Biochemist: The target is a cupin from Acetobacteraceae.

Target sequence: MPGMIHTHDKMIESRILTGQIKNVLYDVSAVTAGGQPVYEVAYAGNKYVRNTANVLQKTAERVRARVSNIQTLKAGDCYRIENHVYHEAIVPDDAVTATIVCMHSPSPGPIKVIGLDGYPEHLEFQRIERRAAEYMGFV

Starting minibinder: MTEAELAKKNFLEMFKEFKKKPGYSISVIFRVPHDQLSEKDKKDLSQVDQLSKDMLIYIDLDKEFN

Co-folded model of the target and the binder:
Amino acid sequence: MPGMIHTHDKMIESRILTGQIKNVLYDVSAVTAGGQPVYEVAYAGNKYVRNTANVLQKTAERVRARVSNIQTLKAGDCYRIENHVYHEAIVPDDAVTATIVCMHSPSPGPIKVIGLDGYPEHLEFQRIERRAAEYMGFV
Amino acid sequence: MTEAELAKKNFLEMFKEFKKKPGYSISVIFRVPHDQLSEKDKKDLSQVDQLSKDMLIYIDLDKEFN
């Protein structure tokens, strides 16, 4: 979920290989009106989904998010995100950034994404997967 | 040693410990500015939801090392 405030259902430990990342953590509070809608990742497990869309499903939950911490990180630095903590990773728009991401220690509960009121009930997103040989020159 | 080389070395030292953690996965994620993408990547990304701002490319390191 690039460019969106979201959670994970696993612990995240990352190291920056090249470039820079600004990792922004958020305090998120439930609200009954206003704020932004929350989406959950819907499992699409009856299909193989490599290079195809996965689904975010709008929920009845609404929230307001406030920045609680900002970590500015460069190559050689590492960072950690606890499961179910809202965060957003921001990168420069003019340089390649590469990170090693280790996910582990699954925890129950859905992956959540903060959306916008104009978004449909059902959002699709996709990851592009490649082999290392295609990208060795970036590191 | 470059900063990237140092980060890679430190990661490899940790890799054995992460393989012991439940449910682990290890990937490299590239975020590539649009004007630096290959034509293949641009084509593949034009087929995905425009809500994504970053051009994320995943390499599954467990597949690469095993």

Structural biologist: The structures and binding effects here are all computed, not measured.

Biochemist: What does valine in place of Ile57 do? That isoleucine, on the binder's second strand, rests against target Arg130 and Tyr135.

Structural biologist: Predicted affinity is essentially unchanged, so the starting design remains the parent. Valine keeps both contacts, suggesting that the extra methyl group matters little.

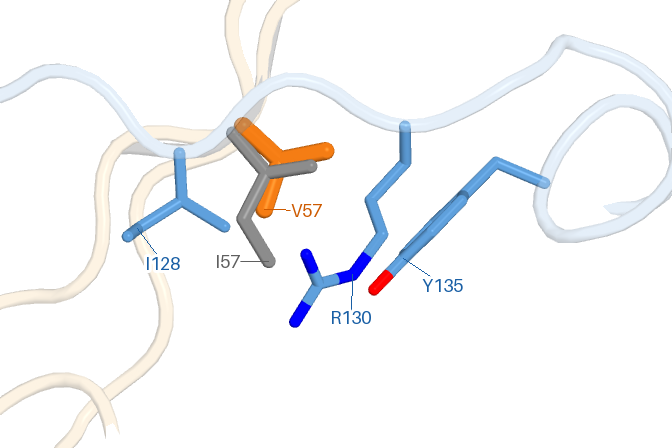
Valine (orange) in place of Ile57 (gray), with target Ile128, Arg130 and Tyr135 in blue. Each close-up shows one of several predicted models, with close polar atoms joined by dashes; some don't hold up in repeat predictions, and the text doesn't count them.

Biochemist: How about glutamate in place of Met14, phenylalanine in place of Tyr24 and aspartate in place of Glu64? On the target, Met14 touches Arg15, Tyr24 grazes Met103 and His104, and Glu64 engages Arg131 and Ala132.

Structural biologist: The variant is predicted to bind about as tightly, and the parent stays. Glu14 forms a salt bridge with target Arg15 and Phe24 meets target Cys102, but the shorter Asp64 loses contact. Gains and losses may cancel.

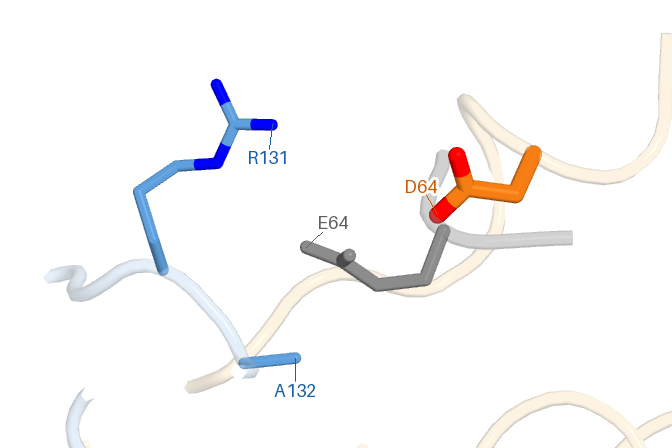
Aspartate in place of Glu64, with target Arg131 and Ala132.

Biochemist: What about asparagine in place of Phe18, glutamate in place of Asp54 and leucine in place of Ile59? The originals touch target Glu13 and Cys102, Pro2, and Ala132 and Tyr135, respectively.

Structural biologist: Predicted affinity holds level, and none is kept. Of those target contacts, only Cys102 and Ala132 survive, though new polar contacts from the binder's first helix to target Arg15 may compensate.

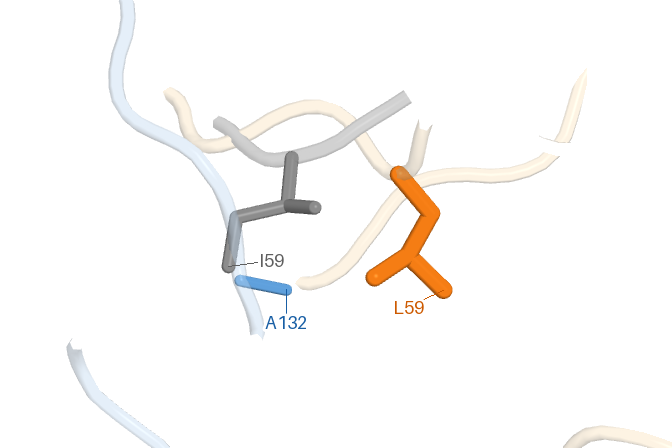
Leucine in place of Ile59 near target Ala132, with the old binder overlaid on the new pose.

Biochemist: And phenylalanine in place of Glu3, a first-helix residue with no stable target contact?

Structural biologist: This variant is predicted to bind far more tightly and becomes the parent. The ring lies against target Leu17, Ala98 and Met136, while binder Ala4 and Leu6 gain contacts alongside. It probably anchors the helix on a hydrophobic patch that a charged glutamate suits poorly.

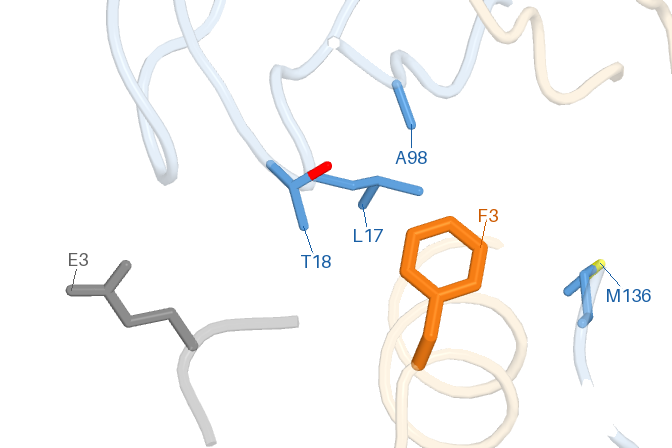
Phenylalanine in place of Glu3 near target Leu17, Thr18, Ala98 and Met136, with the old binder overlaid on the new pose.

Biochemist: Gln50, in the binder's third helix, also lacks a stable contact. What does methionine in its place do?

Structural biologist: Predicted affinity hardly moves, so glutamine stays. Methionine finds no lasting partner either; added hydrophobicity presumably needs a surface within reach.

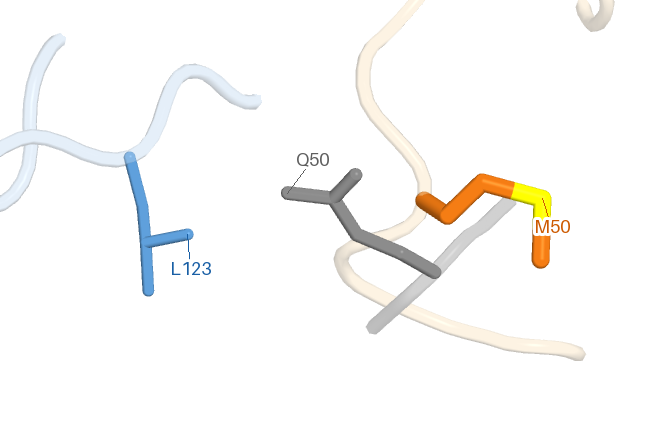
Methionine in place of Gln50, with target Leu123.

Biochemist: Consider glutamate in place of Asn10, isoleucine in place of Met14, tryptophan in place of Ser52 and asparagine in place of Asp60. The first two originals both contact target Arg15 and Ile100, Ser52 grazes target Pro2, and Asp60 sits near target Glu129.

Structural biologist: Predicted affinity decreases sharply, and the parent stands. Glu10 pairs with target Arg15 but leaves Ile100, while Ile14 loses methionine's contacts with target Glu13 and Cys102. Trp52 reaches target Met4, Leu56, Leu123 and Phe125. Poorer packing along the first helix may outweigh that gain, but no substitution is isolated.

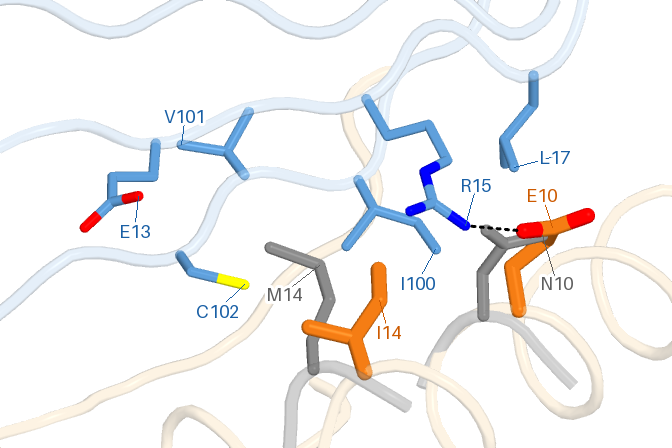
Isoleucine in place of Met14 and glutamate in place of Asn10, with target Glu13, Arg15, Leu17, Ile100 and Cys102.

Biochemist: What of isoleucine in place of Leu6, alanine in place of Glu13 and valine in place of Ser27? These binder residues contact target Leu17, Arg15 and Val101, respectively.

Structural biologist: Predicted binding is comparable, leaving the parent as it is. The Leu17 contact fades and the Arg15 salt bridge goes. Val27 retains the pairing with Val101, a backbone hydrogen bond that needs no particular side chain.

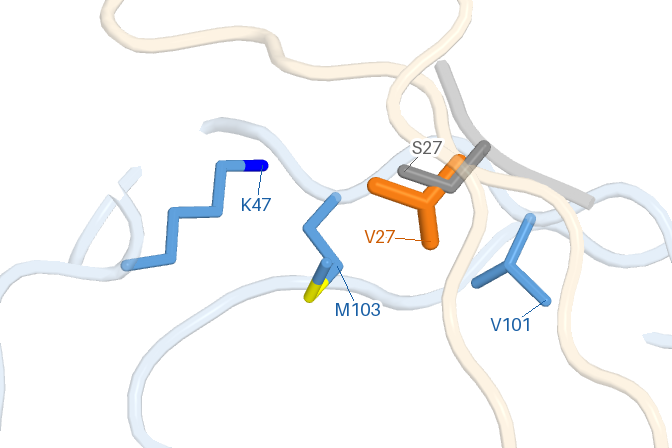
Valine in place of Ser27, with target Lys47, Val101 and Met103.

Biochemist: And threonine in place of Ala7, which lightly brushes target Leu17, Ile100 and Met136 from the first helix?

Structural biologist: The variant is predicted to bind more weakly, so alanine stays. Threonine only grazes Met136, and binder Ala4, Asn10 and Met14 each lose a contact. Its branched side chain may disturb how the helix sits.

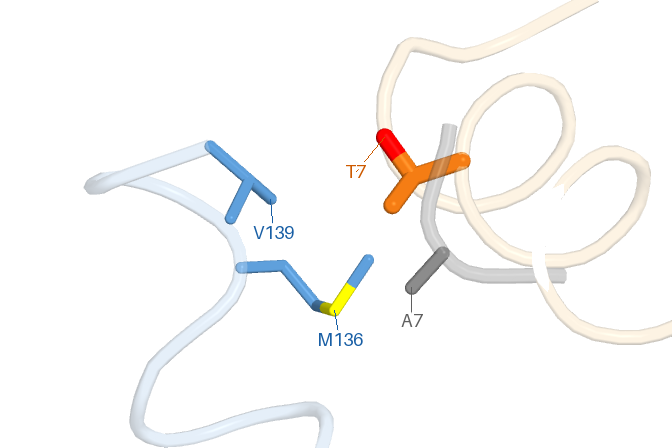
Threonine in place of Ala7 near target Met136 and Val139, with the old binder overlaid on the new pose.

Biochemist: How about glutamate in place of Lys21, lysine in place of Pro22 and valine in place of Ile59? The two loop residues contact target His104 and Ser105, respectively, and Ile59 touches target Ala132.

Structural biologist: Predicted affinity decreases greatly, and the variant is dropped. Both loop positions disengage, Val59 touches target Arg131 and Ala132, and binder Phe3 leaves target Leu17 and Ala98. Disrupted loop and helix contacts could explain the loss.

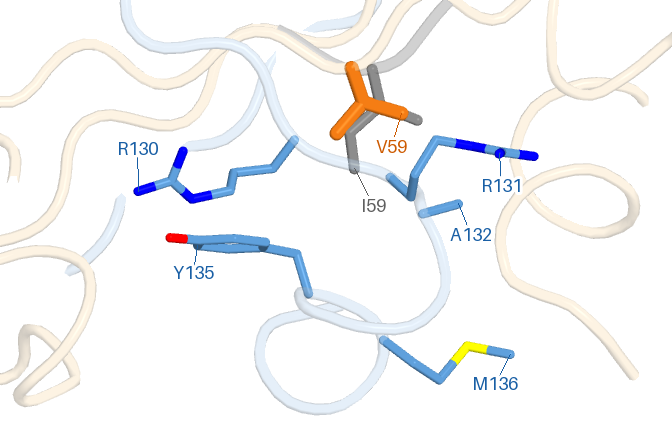
Valine in place of Ile59, with target Arg130, Arg131, Ala132 and Tyr135.

Biochemist: What about asparagine in place of Ser27, lysine in place of Ser38 and threonine in place of Ser46? Ser27 pairs with target Val101 from the first strand; the other two sit in loops without stable contacts.

Structural biologist: Predicted affinity increases greatly, making this the parent. Asn27 adds a hydrogen bond to target Arg127. Lys38 bonds to the target backbone at Glu134 and touches Tyr135, while Thr46 does likewise with Glu124 and Phe125. Binder Gln47 also gains backbone pairing with Glu124. The broader interface probably helps, though the credit cannot be divided.

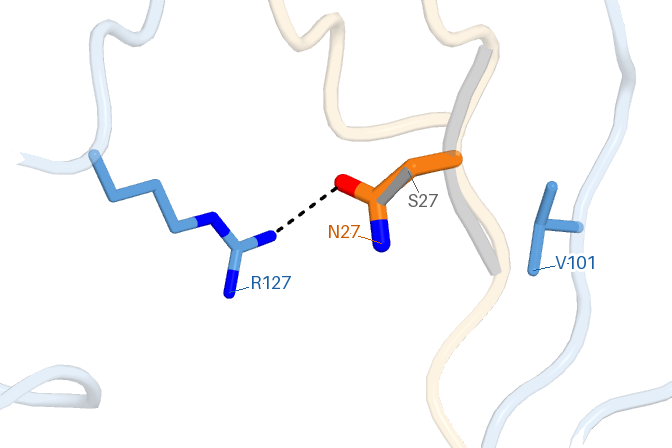
Asparagine in place of Ser27, with target Val101 and Arg127.

Biochemist: And lysine in place of Gln47, which contacts target Leu123 and Glu124 from the third helix?

Structural biologist: It is predicted to bind much like the parent, which stays. Lysine keeps the Leu123 contact and backbone pairing, so glutamine's additional hydrogen bond appears dispensable.

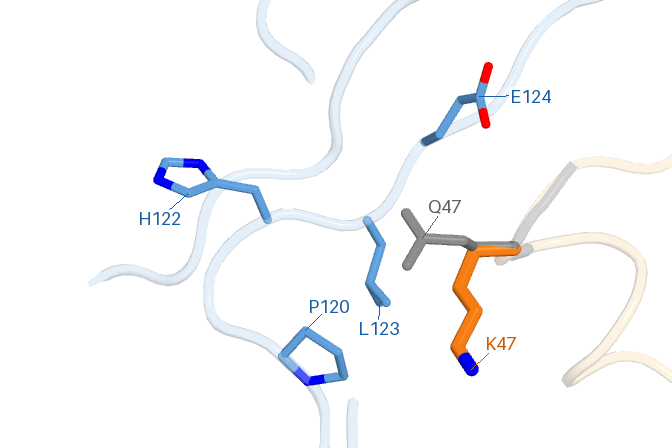
Lysine in place of Gln47, with target Pro120, His122, Leu123 and Glu124.

Biochemist: What does isoleucine in place of Lys38 do, given lysine's contacts with target Glu134 and Tyr135?

Structural biologist: Predicted affinity is similar, and the parent is retained. Isoleucine lies against both and hydrogen-bonds to Tyr135 through its backbone, suggesting that positive charge is unnecessary here.

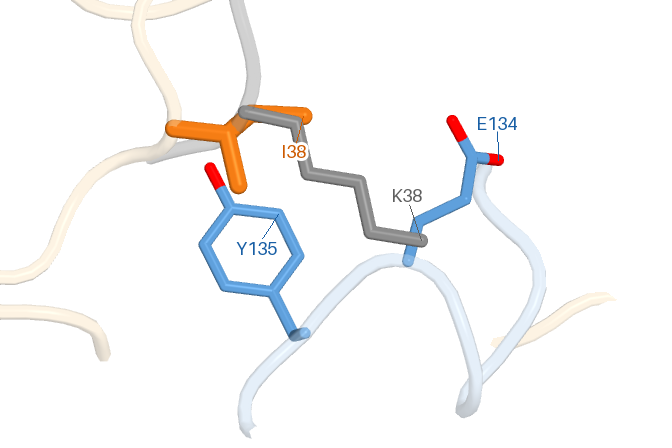
Isoleucine in place of Lys38, with target Glu134 and Tyr135.

Biochemist: Consider tyrosine in place of Asn27, phenylalanine in place of Arg31, glutamate in place of Gln47 and tyrosine in place of Leu51. Their present target partners include Arg127, Val91, Glu124 and Tyr119, respectively.

Structural biologist: There is no clear change in predicted affinity, so none carries forward. All those partners remain. Phe31 gains target Ile21 but loses a hydrogen bond to Ala89, and Tyr51 adds target Pro120. Glu47 brings like charge near target Glu124, possibly offsetting the added packing.

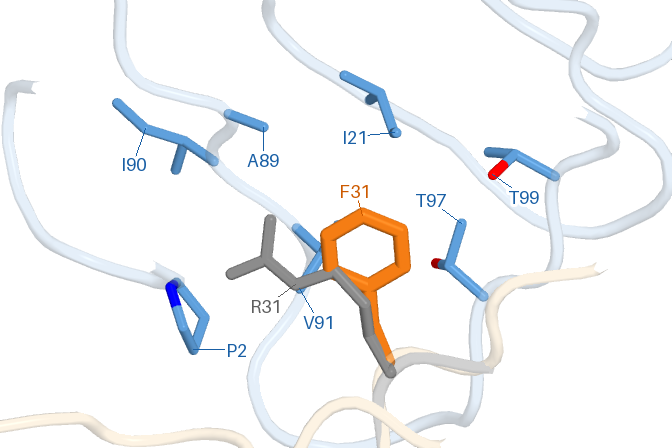
Phenylalanine in place of Arg31, with target Ile21, Ala89, Val91 and Thr97.

Biochemist: What of threonine in place of Asn10, lysine in place of Arg31 and serine in place of Thr46? The originals hydrogen-bond to target Arg15, Ala89 and Glu124, respectively.

Structural biologist: The variant is predicted to bind about equally well and is not adopted. Those hydrogen bonds vanish while much of the packing persists, so packing may matter more at these positions.

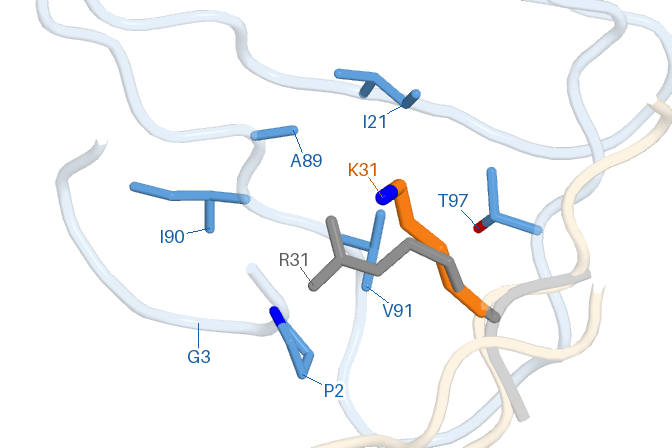
Lysine in place of Arg31, with target Pro2, Ala89, Val91 and Thr97.

Biochemist: How about tyrosine in place of Phe11, serine in place of Lys38, tyrosine in place of Asp54 and glutamate in place of Leu56? On the target, Phe11 grazes Ile100, Lys38 engages Glu134 and Tyr135, Asp54 brushes Val91, and Leu56 touches Pro2.

Structural biologist: Predicted affinity increases, and this becomes the parent. On the second strand, Tyr54 lies against target Pro2, Gly3 and Val91 and hydrogen-bonds to the backbones of Gly3 and Ala89. Tyr11 and Glu56 keep their predecessors' contacts, while Ser38 disengages. Tyr54, offering both a ring and a hydroxyl, is a plausible contributor, but it is not tested alone.

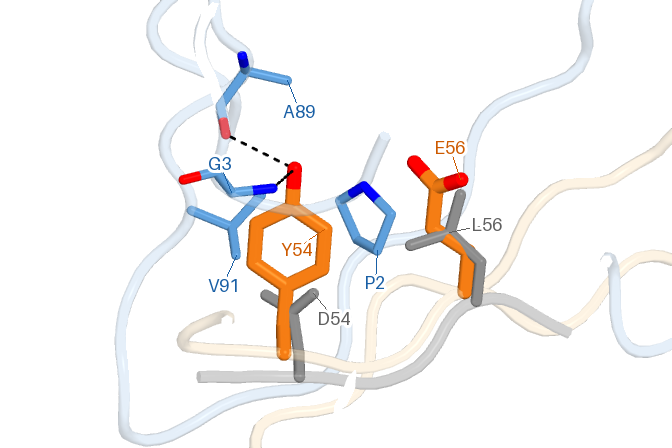
Tyrosine in place of Asp54 and glutamate in place of Leu56, with target Pro2, Gly3, Ala89 and Val91.

Biochemist: And serine in place of Ala4, lysine in place of Pro22 and valine in place of Ile59? Ala4 touches target Phe138, Pro22 pairs with target Ser105, and Ile59 now contacts target Arg130, Ala132, Tyr135 and Phe138.

Structural biologist: Predicted affinity stays about level, and the parent remains. Ser4 only grazes target Met136 and Val59 keeps just target Ala132, but Lys22 preserves the backbone pairing. This casts suspicion on glutamate in place of Lys21 for the earlier loss involving Lys22 and Val59, although the parents differ.

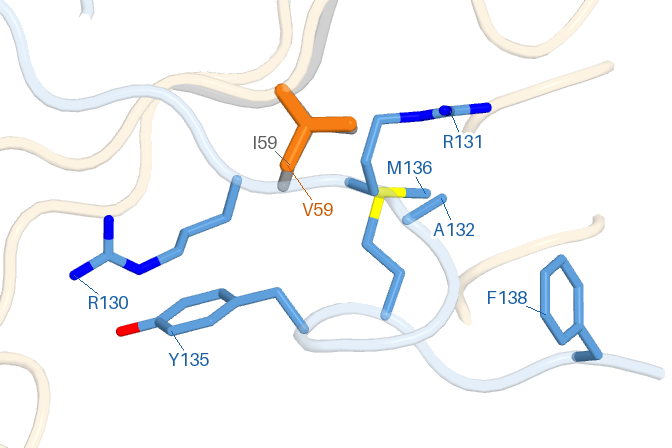
Valine in place of Ile59, with target Arg130, Ala132, Tyr135 and Phe138.

Biochemist: Which design comes out best overall?

Structural biologist: The current parent, carrying Phe3, Tyr11, Asn27, Thr46, Tyr54 and Glu56, is predicted to bind far more tightly than the start, with a confidently modelled interface.

Its sequence: MTFAELAKKNYLEMFKEFKKKPGYSINVIFRVPHDQLSEKDKKDLTQVDQLSKYMEIYIDLDKEFN

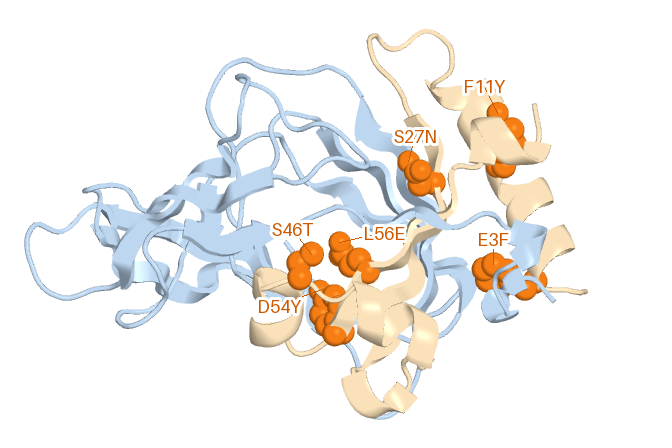
The final complex, with the target pale blue, the binder pale orange and side chains that differ from the start as orange spheres.

Biochemist: So what does this target want from a binder?

Structural biologist: The predictions favor a strand whose positions 25, 27, 29 and 31 pair with the target backbone from Met103 to Thr97, with varied side chains tolerated at 27 and 31. In the first helix, they favor a large hydrophobic residue at position 3, facing target Leu17 and Ala98, and a small one at 7.

The better designs also have a small hydroxyl-bearing residue at 46, backbone pairing from 47 to target Glu124, and tyrosine at 54 against the target's amino terminus, although these features arrive through grouped substitutions. Binder Asp41, Asp44 and Glu64 supply negative charge opposite target Arg130 and Arg131.

The predictions disfavor threonine at 7 and, less certainly, glutamate at 21 or combinations that loosen the packing of positions 10 and 14 around target Ile100 and Cys102.